The target is a four helix bundle protein from Myxococcota.

Target sequence: MLEIYPFILETITLIRPLSKRIFLADPNLAKQLQRAQSSIALNVAEGSYSRGRNQAARFHTAMGSARETLACLEVAAALGQVAPARQQGVRALAASRSYTSHGDSLGTDTAR

Starting binder sequence: FRLILRLVALLVEILEHLAKTAASKEKIEELEEEMEENGPDEGVAAEEEANKAAVKRNERRQDRKLRKMAPIIEILE

This is the structural model for those sequences.
């Protein structure tokens, strides 16, 4: 049960550079991501010391926060906020027509 | 970036299994208390065994997915 906790913290650490990049473009999305990822760790920690229905509720909430974390990262990727054009270029071979149109000039100019 | 998404997706799956395991264990405790208070009941005992099987199933699934996370973290490190 506690075995997953170190992996959660490591995942949050790995998200940190992406979170900083997202913040430059969309502070509100970055705040949502940060709250969701922290909520995973906090609910698992509390659930590890809880029993019965409360334990199930804590782990279920943690799962919901993990889904929200995933969604935030996916939204950021769709908006062009997380990957340099080079990384998106590799992925974009399949999806280039939908996501690469002109966003890099217009979407980032206001972030100076 | 794709590897980070895979890590988070694995977390979702593991946490789902954790939540289900906790719910089943709580149900097992309730069923045992009911039989202590009211005496043995065939239907209650059958439900208890189903929940015990679900616990074992979900714990195996959790372990399998947790083992998948370590290599991904090593690569991203």
């Amino acid at each position: 049960m506690l075995e997953i906790y170190p992996f959660i913290l490591e995942t949050i650490t790995l998200i940190r550079p992406l979170s900083k990049r997202i913040f430059l473009a969309d502070p509100n999305l970055a705040k949502q991501l940060q709250r969701a990822q922290s909520s995973i760790a906090l609910n698992v920690a509390e659930g590890s010391y809880s029993r019965g229905r409360n334990q199930a509720a804590r782990f279920h909430t943690a799962m919901g926060s993990a889904r929200e974390t995933l969604a935030c990262l996916e939204v950021a990727a769709a908006l062009g906020q997380v990957a340099p054009a080079r990384q998106q270029g590799v992925r974009a071979l399949a999806a280039s027509r939908s996501y690469t149109s002109h966003g890099d000039s217009l979407g980032t100019d206001t972030a100076r | 970036f794709r590897l980070i998404l895979r890590l988070v997706a694995l977390l979702v799956e593991i946490l789902e299994h954790l939540a289900k395991t906790a719910a089943s264990k709580e149900k097992i405790e309730e069923l045992e208390e009911e039989m202590e208070e009211n005496g043995p009941d065939e239907g209650v005992a059958a439900e208890e065994e189903a929940n015990k099987a679900a616990v074992k199933r979900n714990e195996r699934r959790q372990d399998r997915k947790l083992r998948k996370m370590a290599p991904i973290i090593e690569i991203l490190e």

Nothing here rests on measurement; every structure and outcome is a prediction.

The first variant carries Leu76Phe, near the end of the binder's second helix, where leucine rests against target Leu14. The prediction flags a possible lack of effect on affinity. Phenylalanine keeps the contact, and binder Ile4 now reaches the same target leucine. Either hydrophobic side chain seems adequate, and the starting design remains the current lead.

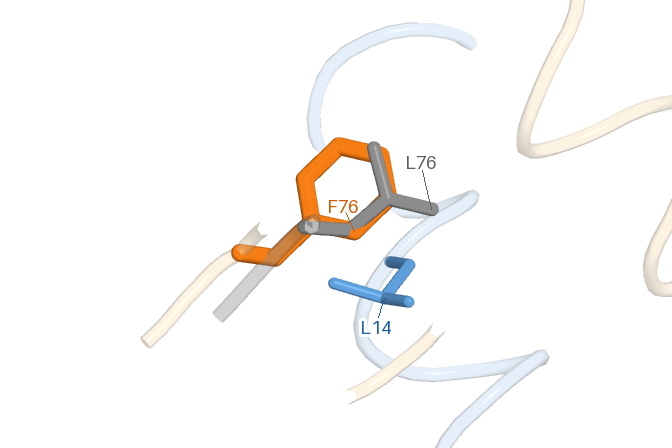
Leu76Phe beside target Leu14, with the old side chain in gray, the new one in orange and the target residue in blue. Only one of the repeated predictions is pictured each time, with dashes for its possible hydrogen bonds; the discussion ignores those that don't recur across predictions.

Leu15Glu and Glu16Gln come together in the first helix, where Leu15 contacts target Ile4, Ala62 and Met63, and Glu16 also meets Met63. Predicted engagement of the target wanes, and the pair is set aside. Both positions keep their partners, while Glu15 adds target Val44 and a hydrogen bond to the Met63 backbone. Burying a carboxylate among nonpolar residues plausibly costs more than that bond repays, although neither mutation is tested alone.

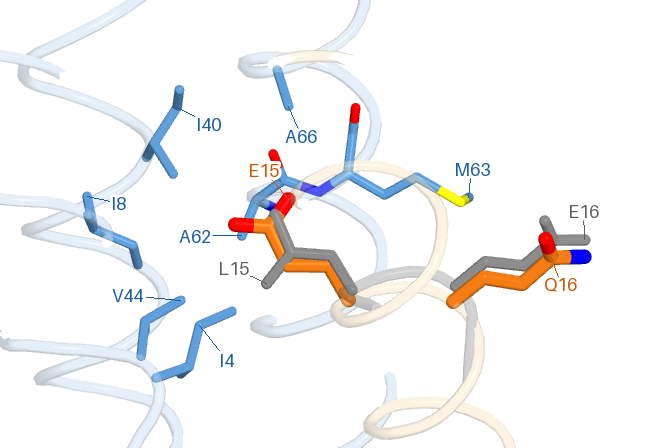
Leu15Glu and Glu16Gln among target residues including Ile4, Val44, Ala62 and Met63.

Leu5Tyr with Leu15Lys replaces the same Leu15 and another first-helix leucine, which touches target Leu70 and Leu73. This variant is predicted to bind far worse and is dropped. It cannot be placed reliably on the target, so its contacts are unknown. A charge at position 15 is again a suspect, but the bulkier tyrosine may contribute.

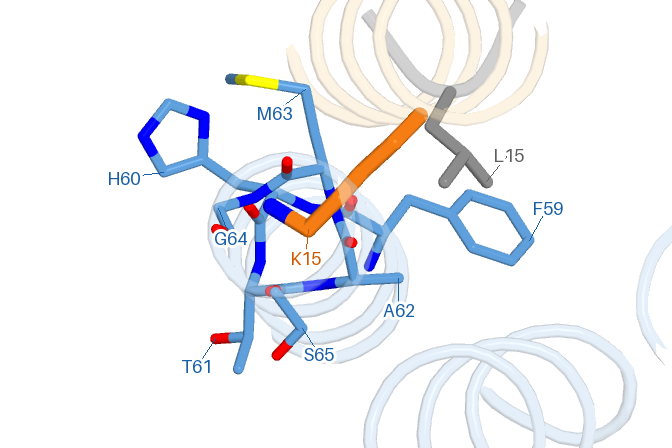
Leu15Lys, with the variant superimposed on the earlier design's pose, near target Phe59, Ala62 and Met63.

Ala22Tyr enlarges a first-helix residue that lies against target Gln55 and Ala56. It is flagged as possibly neutral for predicted affinity and is not retained. The ring adds target Phe59, but contacts shift elsewhere, with binder Leu5 losing target Leu70 and binder Leu15 losing target Ile4. The gains and losses may cancel.

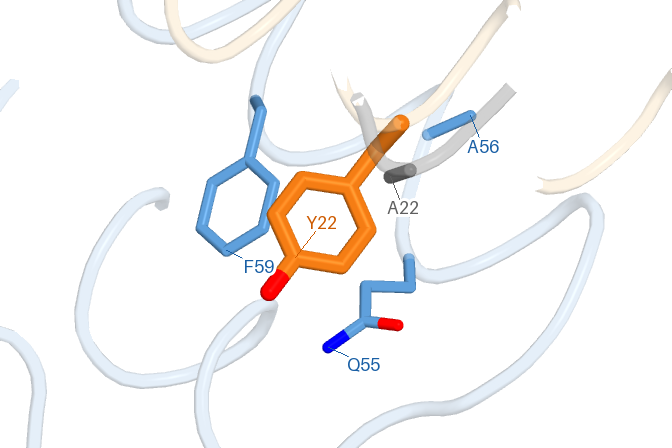
Ala22Tyr with target Gln55, Ala56 and Phe59.

Glu16Phe puts an aromatic ring in place of the glutamate touching target Met63. Modelled engagement persists essentially unchanged, and the current lead stands. Phenylalanine meets only that same methionine, so its added hydrophobic surface apparently finds little use.

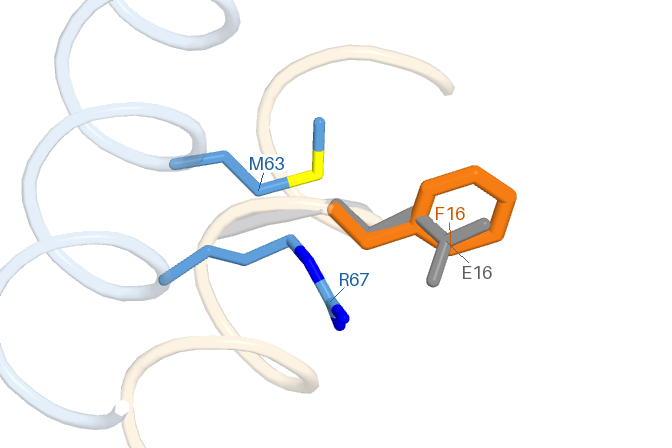
Glu16Phe beside target Met63 and Arg67.

Ala9Gly removes a first-helix methyl group that only grazes target Leu70. The variant is expected to bind about equally well, and alanine stays. Glycine makes no lasting contact with the target, suggesting that this peripheral position has little to lose.

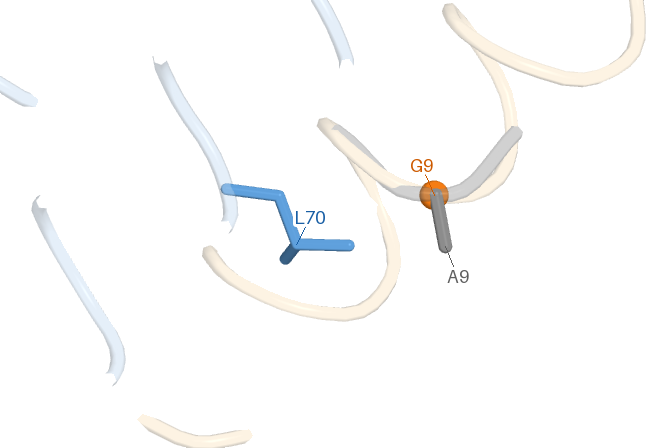
Ala9Gly near target Leu70.

Leu18Met introduces a longer, more flexible side chain where the first helix meets target Phe59. The prediction points to little or no change in affinity, and the mutation is not kept. Methionine holds Phe59 and extends to target Ile4, a gain perhaps offset by the cost of ordering its side chain.

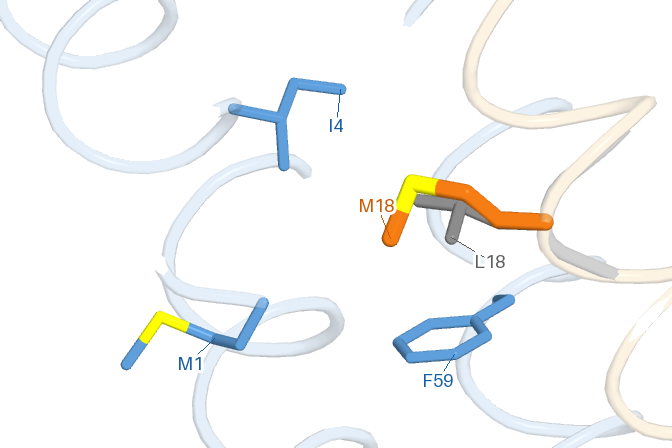
Leu18Met with target Met1, Ile4 and Phe59.

Leu18Ser instead makes this neighbour of target Phe59 small and polar. Computed engagement holds about steady, leaving the current lead in place. Serine still touches the ring. Taken with the methionine variant, this suggests that position 18 is undemanding about size and polarity.

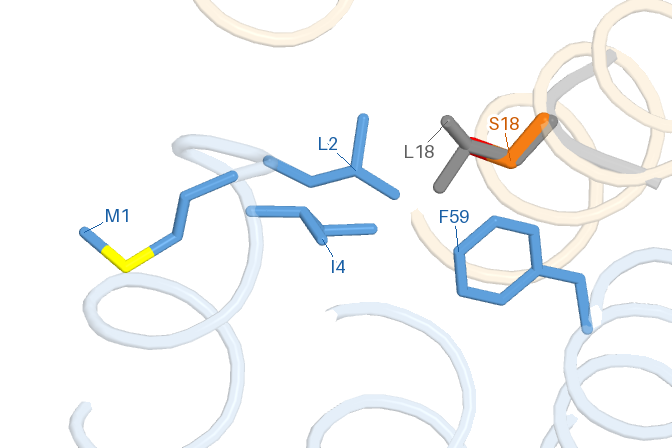
Leu18Ser with target Met1, Leu2, Ile4 and Phe59.

Ala19His alters the adjacent binder position, where alanine contacts target Phe59 and His60. Predicted binding is about the same, and histidine is not adopted. The imidazole also reaches target Ala56, but that wider footprint seems to add little.

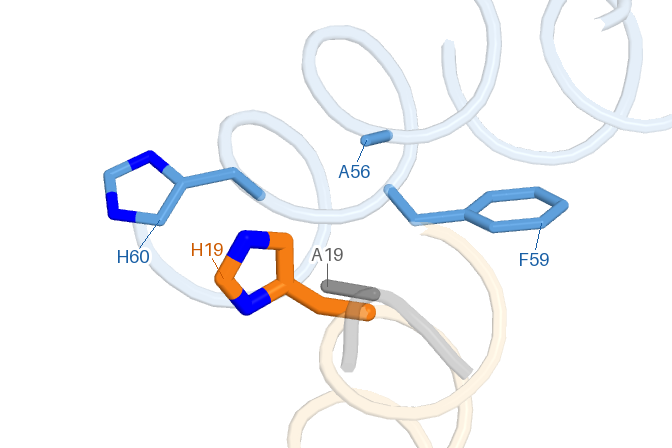
Ala19His against target Ala56, Phe59 and His60.

Leu11Trp replaces a first-helix leucine nestled among target Ile4, Ile8 and Thr11. The prediction flags a possible affinity loss, so leucine stays. Tryptophan gives up Ile4 and adds target Ile12, Ile40, Ala66 and Thr69. Touching more residues need not mean fitting better: the rigid indole may crowd a site suited to leucine.

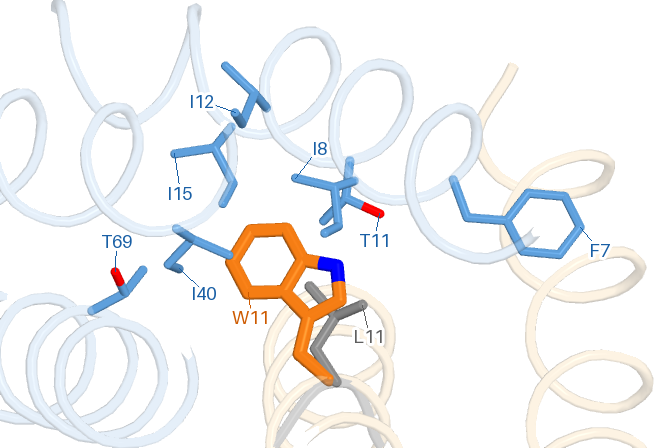
Leu11Trp among target residues including Ile8, Thr11, Ile12, Ile40 and Thr69.

Ala19Tyr and Glu26Ala are combined in the first helix, where Ala19 meets target Phe59 and His60, and Glu26 lies against target Gly52 and Arg53. Predicted engagement intensifies, and this variant becomes the current lead. Tyr19 adds target Ala56, while Ala26 keeps the glutamate's partners. Binder Leu7 and Ala22 gain target Thr11 and Phe59 respectively, although binder Leu5 loses target Leu70 and binder Lys27 approaches the similarly charged Arg53. Tyrosine may cover this aromatic patch more fully than histidine does, but the benefit cannot be assigned to either mutation alone.

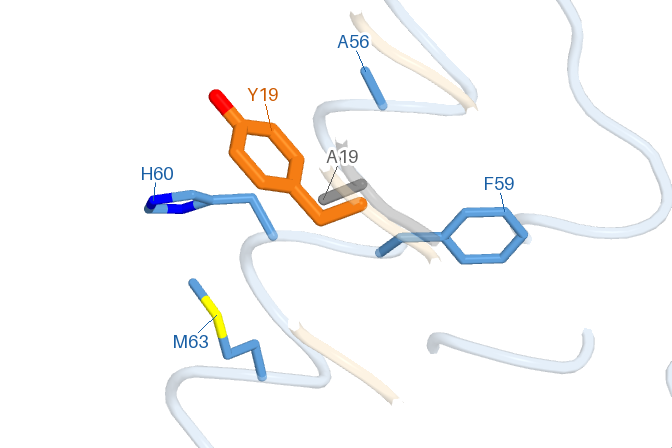
Ala19Tyr with target Ala56, Phe59, His60 and Met63.

On this new background, Leu66Phe changes a second-helix residue contacting target Glu3, Ile4 and Phe7. The variant is predicted to bind worse and is discarded. Phenylalanine keeps those partners, but binder Leu15 loses target Ile4, and binder Asp63 is no longer close to the acidic Glu3. The ring may wedge the surfaces apart, costing more in packing than it saves in repulsion.

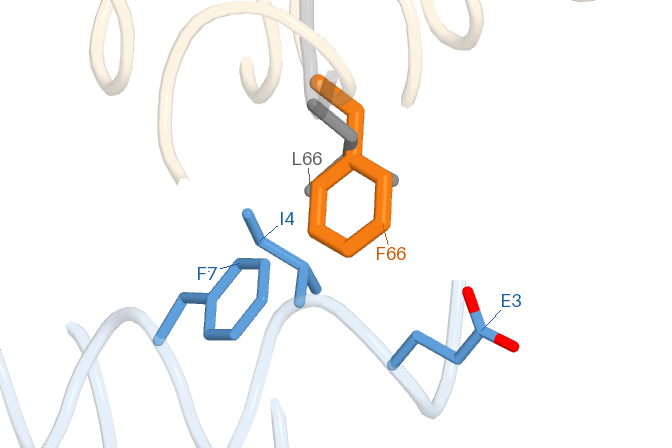
Leu66Phe beside target Glu3, Ile4 and Phe7.

Glu16Lys reverses the charge of a residue that, in the current lead, touches target Met63 and forms a salt bridge with target Arg67. It registers as possibly neutral for computed affinity and is not carried forward. Lysine retains Met63 but loses the bridge, which may be worth little because water competes for both charges.

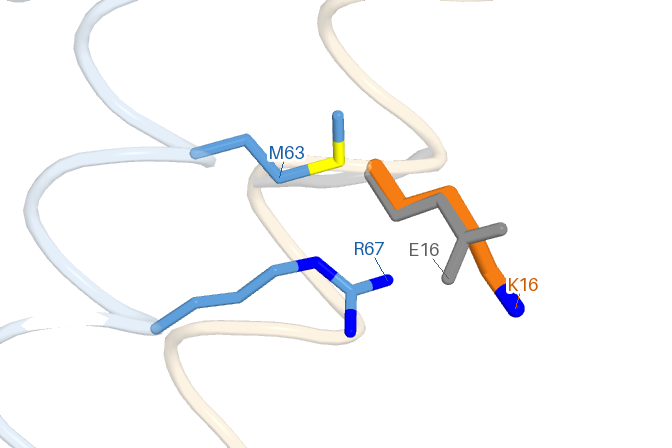
Glu16Lys near target Met63 and Arg67.

Ala22Asn places an amide where alanine now contacts target Gln55, Ala56 and Phe59. Modelled engagement weakens, and alanine is kept. The partners are unchanged, so contacts do not explain the result. Since tyrosine is tolerated here, albeit in the starting design, a poorly satisfied amide or asparagine's low helix propensity seems a likelier cause than size.

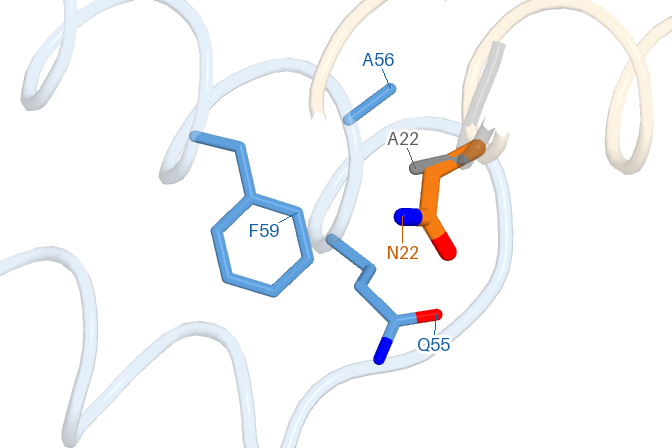
Ala22Asn against target Gln55, Ala56 and Phe59.

Val12Glu replaces a first-helix valine lying against target Ala66 and Arg67. Binding is expected to be about equal, and the current lead is unchanged. Glutamate forms a salt bridge with Arg67 but gives up Ala66, plausibly an even trade. Elsewhere, binder Leu5 regains target Leu70, and binder Lys27 no longer sits close to target Arg53.

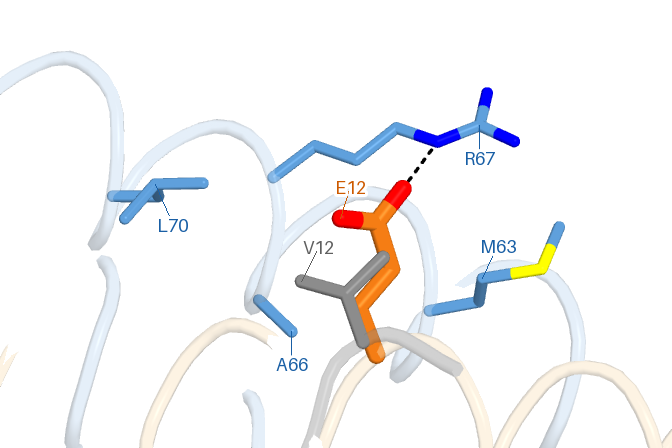
Val12Glu with target Met63, Ala66, Arg67 and Leu70.

Glu77Asn changes the binder's C-terminal residue, just beyond the second helix, whose carboxylate lies near that of target Glu10. The prediction flags a possible affinity gain, and the mutation joins the current lead. Asparagine forms a hydrogen bond to Glu10, so the likely benefit is the exchange of a repulsion for a favorable polar contact.

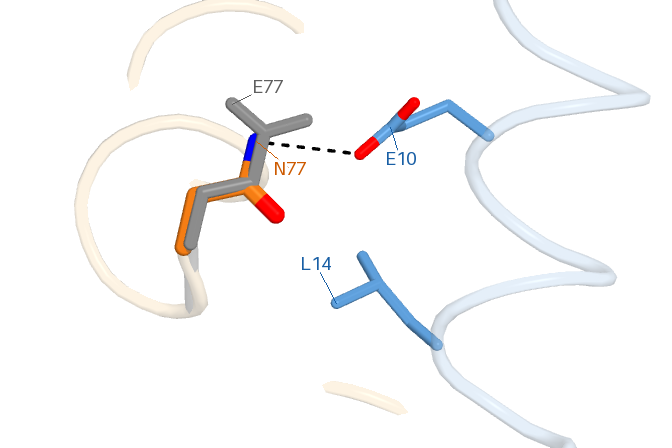
Glu77Asn beside target Glu10 and Leu14.

Ala70Met lengthens a second-helix side chain that touches target Phe7. Predicted engagement stays much the same, and the mutation is left out. Methionine finds no partner beyond that ring, suggesting that there is room here but little reward for filling it.

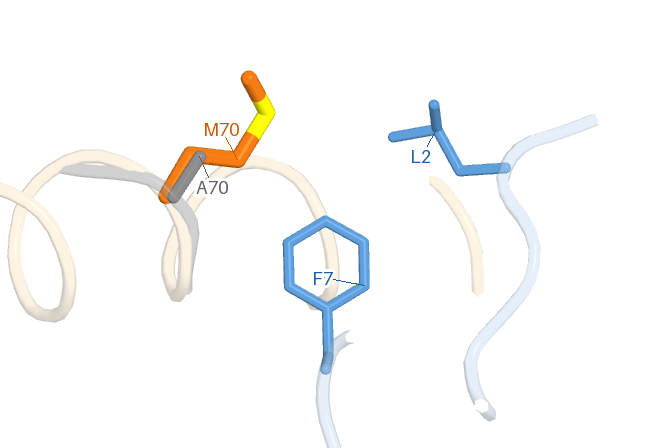
Ala70Met near target Leu2 and Phe7.

Phe1Met alters the binder's N-terminal residue, just ahead of the first helix, where the ring contacts target Leu18, Leu73, Ala77 and Val82. The variant is predicted to bind far better and becomes the current lead. Methionine keeps all of these but Ala77, while binder Leu11 exchanges target Thr11 for Ile40. A flexible hydrophobic chain may let the helix settle more comfortably, though the contacts alone do not account for so large a gain.

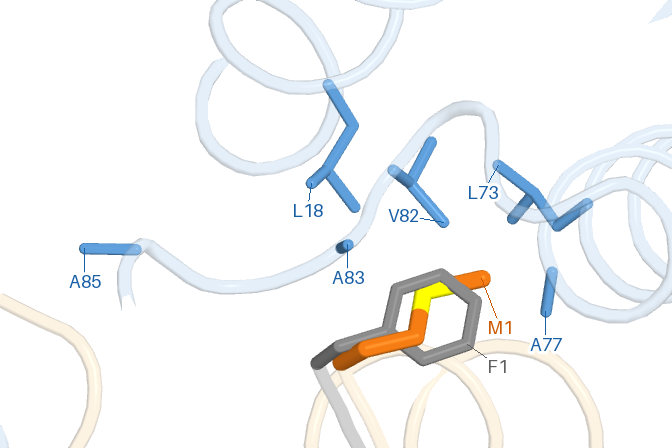
Phe1Met among target residues including Leu18, Leu73, Ala77 and Val82.

The best design overall carries Phe1Met, Ala19Tyr, Glu26Ala and Glu77Asn. Its interface is modelled with confidence, and it is predicted to bind far better than the starting design.

Final binder sequence: MRLILRLVALLVEILEHLYKTAASKAKIEELEEEMEENGPDEGVAAEEEANKAAVKRNERRQDRKLRKMAPIIEILN

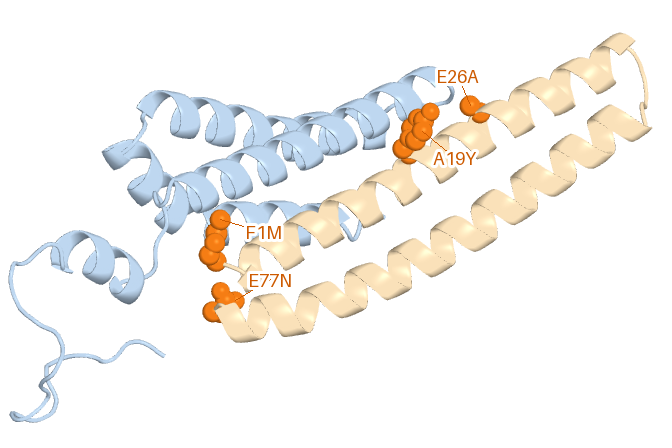
The whole final complex, with the target in pale blue, the binder in pale orange and the side chains that differ from the start as orange spheres.

Against this target, the predictions favor a hydrophobic face built largely from medium-sized, nonaromatic side chains. Binder positions 1, 4, 5, 8, 11 and 15 form that face along the first helix, while positions 66, 69, 73 and 76 cover target Ile4, Phe7 and Leu14 from the second; several of these are implicated by their contacts alone. Methionine is strongly preferred to phenylalanine at position 1, and leucine is preferred to the aromatic residues tried at 11 and 66. Tyrosine at 19, against target Phe59 and His60, is favored in combination with alanine at 26, as is a neutral hydrogen-bond donor at 77, opposite target Glu10.

Binder positions 9, 12, 16, 18, 70 and 76 tolerate the single mutations tried without clear benefit. The predictions argue against tryptophan at 11, phenylalanine at 66, asparagine at 22 and an acidic side chain at 77. A charge of either sign at 15 also appears best avoided, although that evidence comes only from paired mutations.